Side-chain substitutions in a minibinder directed at a HIT domain protein

The target is a HIT (histidine triad) domain-containing protein from Chloroflexota, and the sequence used here may represent a single domain of it. The site of interest is built mostly from loops, with contributions from helices and strands, and it mixes aromatic and aliphatic side chains with polar and charged ones.

Target sequence: MMHRITGIKAGTDETFLKPPHPDTVYMMSSSWEHQPHSLWNTGVGCEFCRIIANEAPARVVYQDDDVMVIHNRLRWVPVMLLVMPKKHMSQEEMWQDSVMARVADVAVQMGKAHCPGGFRLLSNFGHDGMQSQAHGHLHVLGGAHMGRYV

Starting sequence of the 65-residue minibinder: MIYVNGKKFKTVKEVLEYFMKMVKENDIDPELYKEIQEMYDNEKKMSKKEKLKLLSYFFRRVFWD

Backbone model:
Amino acid sequence: MMHRITGIKAGTDETFLKPPHPDTVYMMSSSWEHQPHSLWNTGVGCEFCRIIANEAPARVVYQDDDVMVIHNRLRWVPVMLLVMPKKHMSQEEMWQDSVMARVADVAVQMGKAHCPGGFRLLSNFGHDGMQSQAHGHLHVLGGAHMGRYV
Amino acid sequence: MIYVNGKKFKTVKEVLEYFMKMVKENDIDPELYKEIQEMYDNEKKMSKKEKLKLLSYFFRRVFWD
């Protein structure tokens, strides 16, 4: 069973000894380069919006009028949850909006309920942060000792 | 060469096979599986720019970082 895929390992591996071939494509980089920033704010093509509208499947843990919590498809650690506002907004907009207080409160409650040994909360921003979804969301990670965050 | 989260793939079809495997193993949207299969069957008719755009779309649908 394949549990985890990480990015390119830094240091002495062979990838850093040779410049990348000009035709090399890094999927994360291509994702951001081929989608205009303005489309991120409209919800067009947003998988989380489809899930919230019950138009795509997800394992829903909790929801109310403002917030939804789903299981991640990633399985790096035993508990990987996504806490998100139901209204489509960017990661930055979520962190600046009044809904963030509710998102954070729900995330802490989920962490306490599902991760008795402790948990980590994070949001990814941009290419270097490995953000893959425009719709704002907060990760809840736990169920195992996770080590250093980088 | 195409890198997806540190895995190396030689061809677009190999990447699509990986996405289809992930969708099936994790019970992700059956409609998404059909969409990926359609690209798999027709990728040779697509330009490089079209392929990269659609691969990026599928990547975002499959992986929730």

All structures, and all gains, losses or ties in binding, are computed rather than measured. Each mutant is made from and compared with the baseline, the best design obtained up to that point.

Against the starting design, glutamate in place of Lys7 likely ties on predicted binding. The substitution reverses a charge on the binder's second strand, but neither version can be placed reliably on the target, so contacts offer no explanation. Lys7 stays.

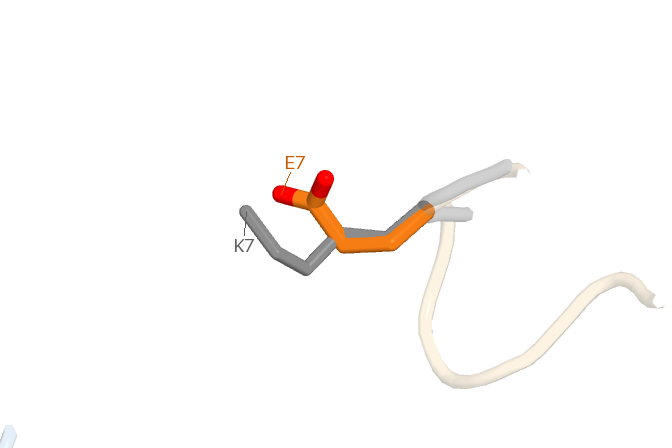
Glutamate (orange) in place of Lys7 (gray), with the old binder overlaid on the new pose and no target residue, otherwise blue, near enough to draw. Throughout, dashed lines are the polar contacts of just the one model drawn; the discussion ignores those that don't recur across predictions.

If the binder takes histidine in place of Ser56, its complex is expected to form about as readily. A small hydroxyl side chain on the third helix gives way to an imidazole ring, yet the binding mode remains uncertain and the baseline is unchanged.

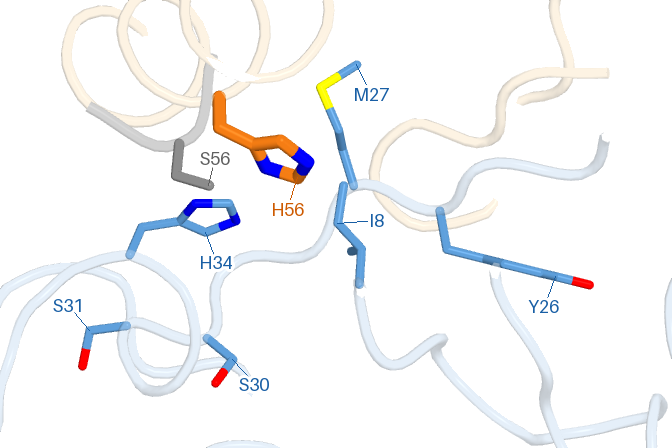
Histidine in place of Ser56, with target Tyr26, Met27, Ser30 and Ser31.

With aspartate in place of Trp64, predicted affinity decreases. Neither design has a dependable pose, so it is only an inference that the binder's C-terminal loop needs the broad aromatic surface that a small carboxylate cannot supply. The tryptophan is retained.

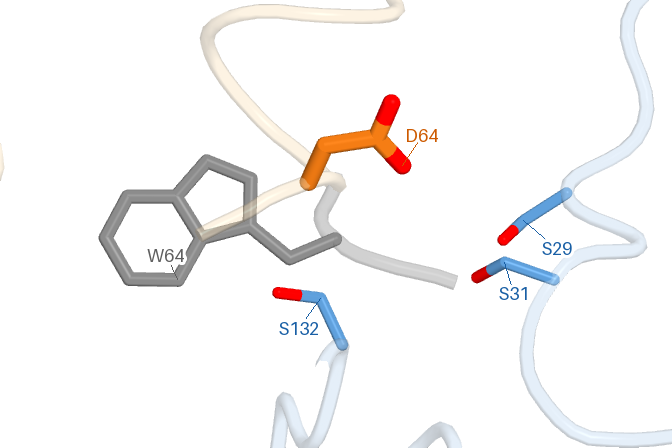
Aspartate in place of Trp64, old binder overlaid on the new pose, with target Ser29, Ser31 and Ser132.

A mutant with glutamine in place of Asp29 and phenylalanine in place of Trp64 likely loses to the baseline on modelled binding. Keeping a ring at position 64 does not protect this pair of loop substitutions, although the loss cannot be assigned to either, and the pose is still unresolved. Both are discarded.

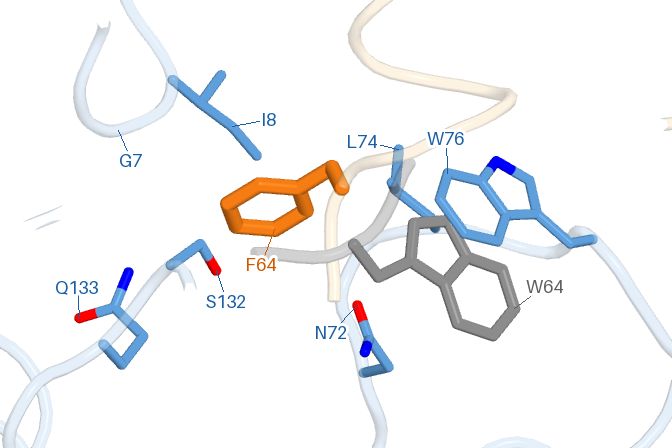
Phenylalanine in place of Trp64, old binder overlaid on the new pose, with target Asn72, Leu74 and Trp76.

With isoleucine in place of Asp65, the complex is predicted to form more readily, and this mutant becomes the baseline. A well-defined pose now emerges. The terminal isoleucine rests against target Trp76 and Met130, while its backbone hydrogen-bonds to target Asn124 and Ser132. A branched hydrocarbon plausibly suits these nonpolar neighbours better than aspartate, whose charge is costly to remove from water.

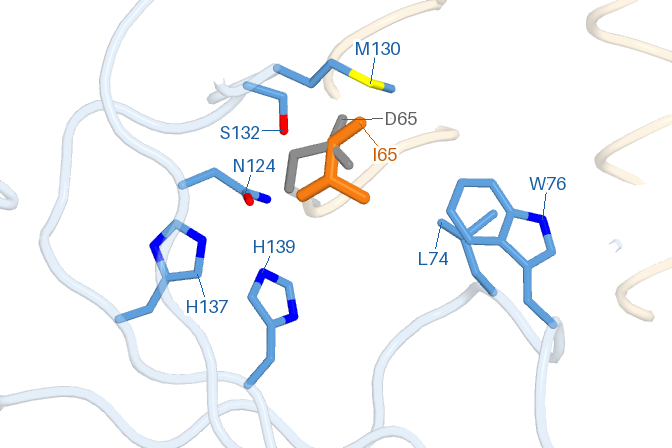
Isoleucine in place of Asp65, with target Trp76, Asn124, Met130 and Ser132.

With glycine in place of Ile2 and lysine in place of Glu50, computed affinity holds. Position 2 gives up its packing against target Val25, and position 50 has no persistent partner in either form. The binder shifts, losing other N-terminal contacts with target Val25, Tyr26 and Met130, which suggests that these contribute modestly. Neither substitution is kept.

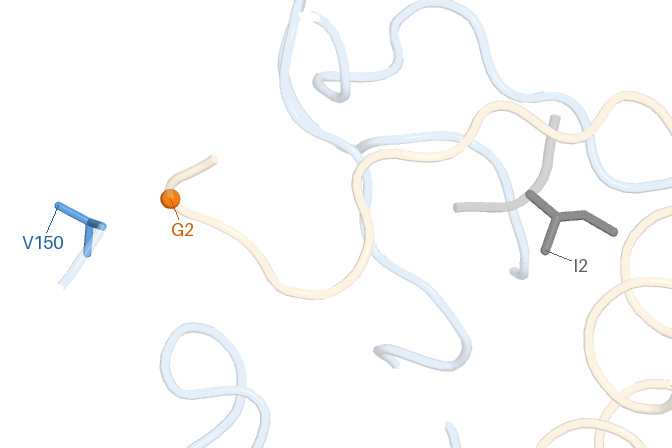
Glycine in place of Ile2, old binder overlaid on the new pose, with target Val150.

Phenylalanine in place of Leu54, together with isoleucine in place of Phe63, likely matches the baseline in predicted binding. Position 54 leaves target Trp40, and position 63 leaves target Leu74 and Trp76 to lie against Ser132, keeping its backbone hydrogen bond there and adding one to Gln133. In the shifted pose, new contacts with target Met28 and Gly45 may also offset the lost packing. The baseline stands.

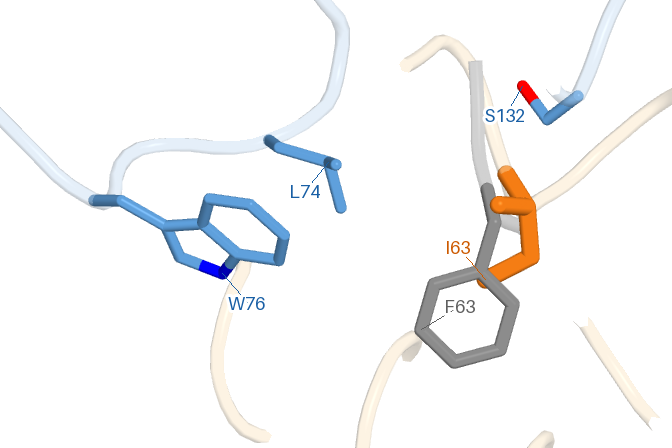
Isoleucine in place of Phe63, with target Leu74, Trp76 and Ser132.

Given phenylalanine in place of Tyr3 and isoleucine in place of Phe58, the modelled complex forms about as readily. Position 3 still engages target Tyr26 and the backbone of Met27, but releases Thr24 and Val25. Position 58 loses target Trp40, and binder Phe59 loses target Ser132. The Trp40 contact again appears dispensable, and the pair is not carried forward.

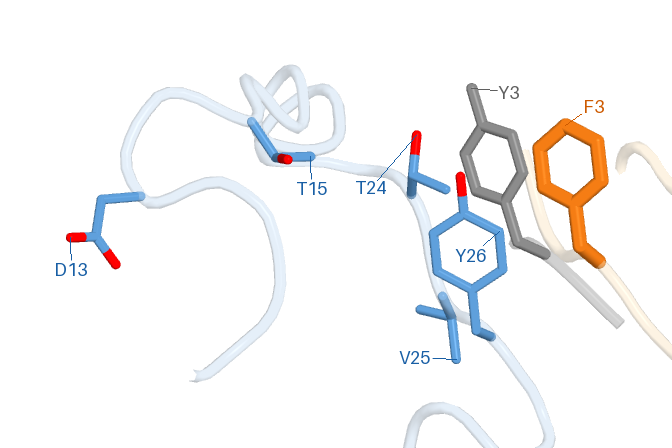
Phenylalanine in place of Tyr3, with target Thr24, Val25 and Tyr26.

Methionine in place of Leu55 leaves predicted affinity about level. Both side chains lie against target Met27, as befits an exchange between nonpolar residues of similar size. An added contact between binder Asp27 and target Arg75 brings no evident benefit, and Leu55 remains.

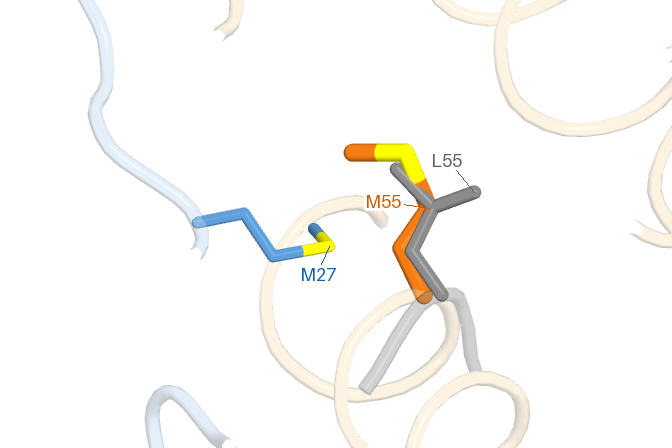
Methionine in place of Leu55, with target Met27.

Against the baseline, histidine in place of Tyr3 with glutamine in place of Arg60 likely wins on computed binding, and both are adopted. The histidine preserves the tyrosine's contacts. Position 60 loses a hydrogen bond to the backbone of target Ser31 but keeps its own backbone bond to Gln133. The gain may be indirect: binder Ile65 adds contacts with target Leu74 and His137, and binder Phe59 reaches target Met28, although binder Phe63 leaves target Trp76. Neither substitution can be credited alone.

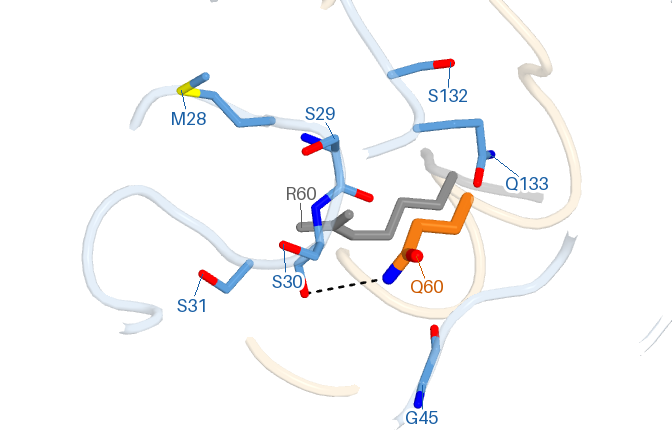
Glutamine in place of Arg60, with target Ser31, Gly45, Ser132 and Gln133.

If the binder carries phenylalanine in place of Leu52, the complex is expected to form as readily as before. The leucine only grazes target Val25, whereas the larger ring settles against it. Closer packing at this spot seems to add little, so Leu52 is kept.

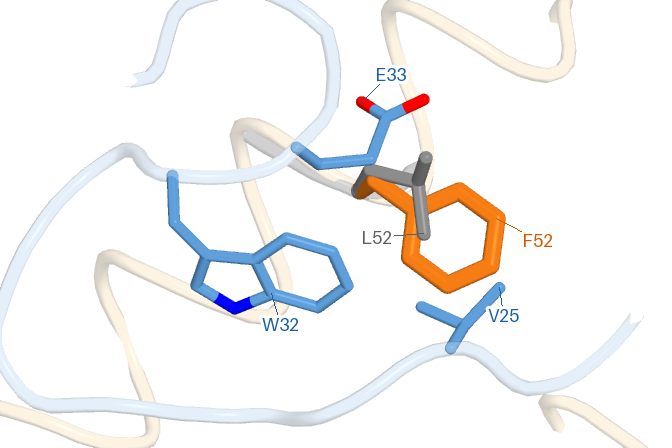
Phenylalanine in place of Leu52, with target Val25, Trp32 and Glu33.

As a result of aspartate in place of Ser56 and isoleucine in place of Val62, predicted affinity increases, and both enter the baseline. Where the serine merely brushes its neighbours, the aspartate packs against target Trp32. The isoleucine makes only glancing contact with target Arg73 and Leu74. In the binder's tail, Trp64 gains packing with target Gln133 and Ile65 with target Ser132, while Phe63 loses target Leu74. Better seating of helix and tail may explain the gain, but the two substitutions are not separated.

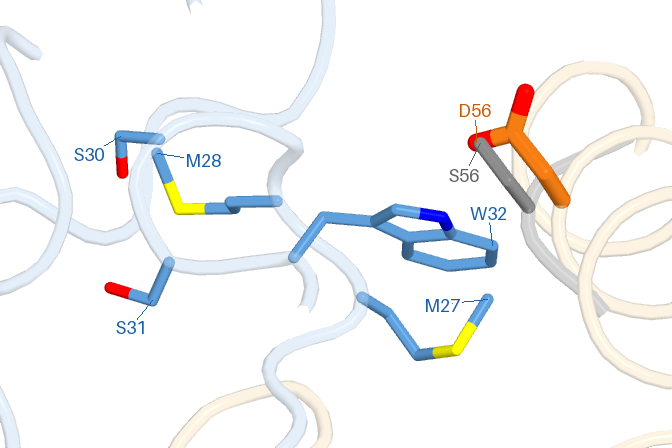
Aspartate in place of Ser56, with target Met27, Met28, Ser31 and Trp32.

Methionine in place of Ile28 likely beats the baseline on modelled binding and is carried forward. This binder loop position lies against target Arg73 both before and after, so the contacts do not explain the gain. A flexible, unbranched side chain may simply fit better along the arginine's aliphatic stem.

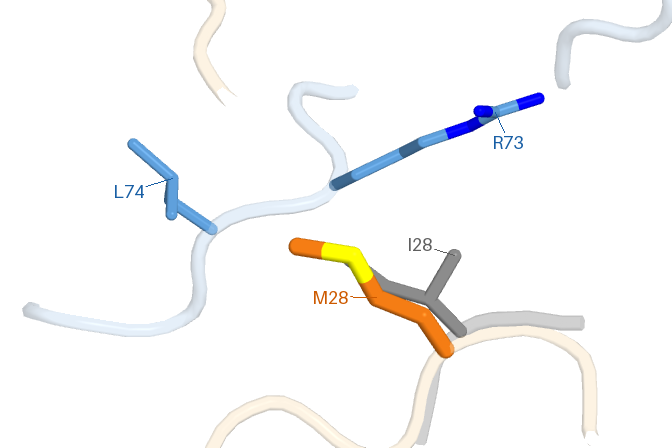
Methionine in place of Ile28, with target Arg73 and Leu74.

With leucine in place of Met22 and valine in place of Phe59, the complex is predicted to form far less readily. Position 22 loses its faint contact with target Leu74 and Trp76. At position 59, valine retains target Met27 but no longer reaches target Met28 or Ser132. Binder Leu55 and Ile65 also lose packing, and new contacts, including a salt bridge from binder Asp29 to target Arg73, evidently fail to compensate. Removal of the ring is a plausible cause, though not an isolated one. Both substitutions are dropped.

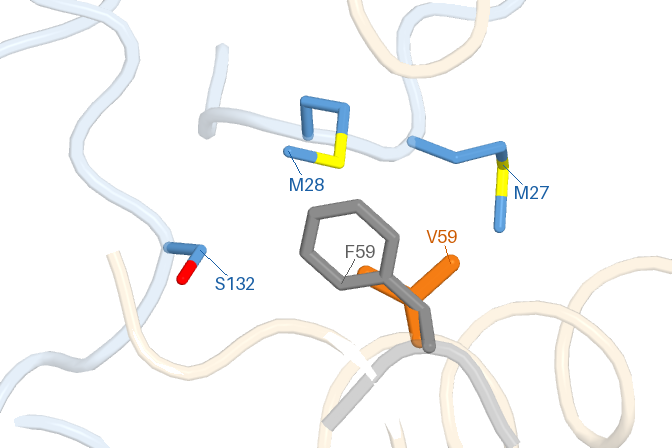
Valine in place of Phe59, with target Met27, Met28 and Ser132.

With glutamine in place of binder Met28 and aspartate in place of Tyr57, computed affinity falls sharply. The glutamine trades packing against target Arg73 for a hydrogen bond to the backbone of Arg75, and the aspartate lacks the tyrosine's light contact with target Val44 and Arg50. The pose moves: other binder residues gather on target Leu74, while binder Asn26 loses its hold on Leu74 and Arg75, and binder Phe59 leaves target Ser132. Either substitution could drive this rearrangement, and neither is kept.

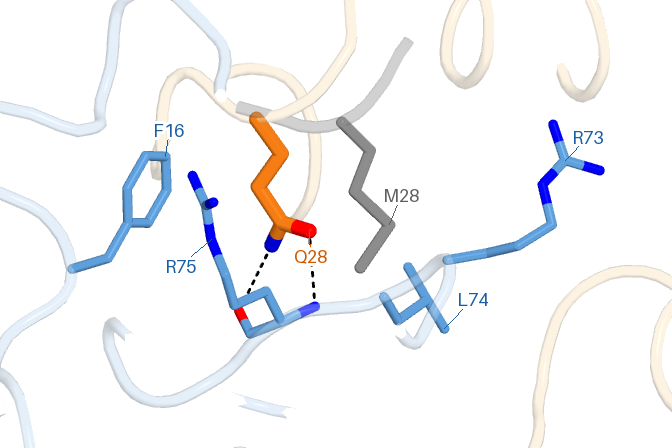
Glutamine in place of binder Met28, old binder overlaid on the new pose, with target Arg73, Leu74 and Arg75.

Against the baseline, tyrosine in place of Phe59 likely wins on predicted binding, and it is adopted. The ring stays against target Ser132 but leaves target Met27 and Met28, and the binder's N-terminus loses contacts with target Val25 and Tyr26. These losses do not account for an improvement. One possibility is that the hydroxyl suits a partly polar setting while the ring preserves bulk that valine lacks.

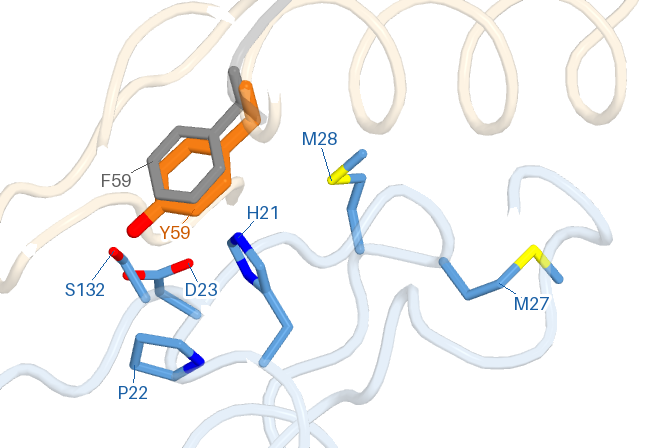
Tyrosine in place of Phe59, with target Asp23, Met27, Met28 and Ser132.

If the binder takes glutamate in place of Arg61, the complex is expected to form far less readily. The arginine lies against target Glu47, albeit near the like charge of target Arg73. Glutamate keeps the backbone hydrogen bond to Arg73 and adds a salt bridge with it, but brings a negative charge close to Glu47. The binder shifts, separating its Lys53 from target Val44 and its Asp56 from target Thr42. Repulsion and lost helix contacts probably outweigh the new ion pair, so Arg61 stays.

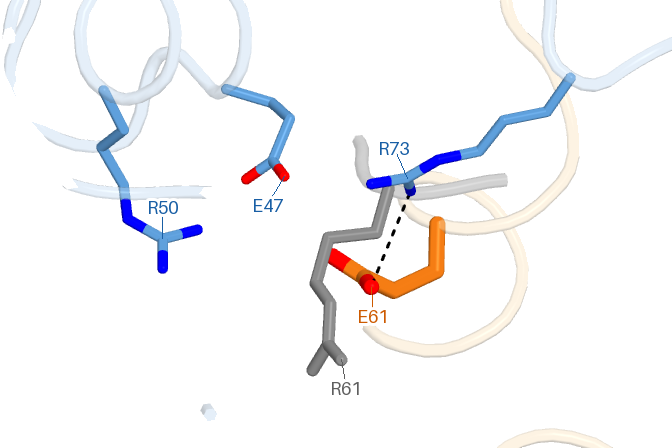
Glutamate in place of Arg61, with target Glu47, Arg50 and Arg73.

The best design overall carries His3, Met28, Asp56, Tyr59, Gln60, Ile62 and Ile65. It has a confidently modelled interface and is predicted to bind far better than the starting design.

Final sequence: MIHVNGKKFKTVKEVLEYFMKMVKENDMDPELYKEIQEMYDNEKKMSKKEKLKLLDYFYQRIFWI

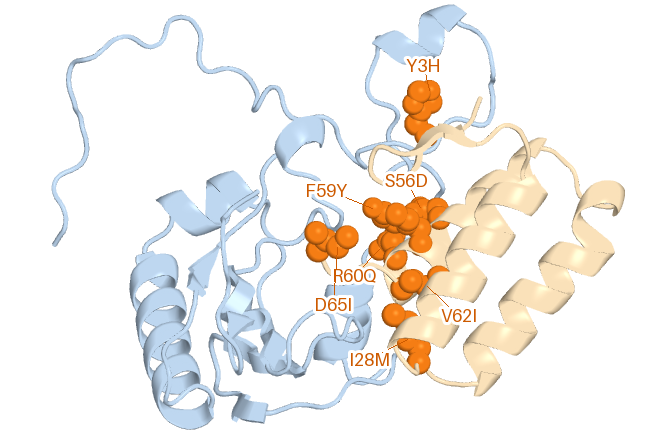
The final complex, with the target pale blue, the binder pale orange and side chains that differ from the start as orange spheres.

For this target, the predictions favor a hydrophobic C-terminal tail whose backbone is free to form hydrogen bonds. Binder Trp64 sits among target Phe48, Ile51, Ile70 and Leu82, and binder Ile65 covers target Leu74, Trp76 and Met130. The main chain of binder residues 63 to 65 bonds to target Asn72, Ser132, Gln133 and His137.

Along the third helix, the favored surface is more polar. In the final model, binder Asp56 hydrogen-bonds to target Thr42, and binder Gln60 to the backbone of target Gly45 and Glu47. Position 59 does best with tyrosine against target Ser132, and position 61 with arginine beside target Glu47. A further patch pairs binder Asn26 with target Leu74 and Arg75, binder Asp27 with Arg75 through a salt bridge, and a methionine at binder position 28 with target Arg73.

The predictions argue against acidic side chains at binder positions 61, 64 and 65. Less certainly, because the evidence comes from paired substitutions, they disfavor a small residue at 59 and polar replacements at 28 and 57. Contacts with target Val25, Tyr26 and Trp40 appear to matter little, so predicted binding is better served by preserving the tail and the helix face that leads into it.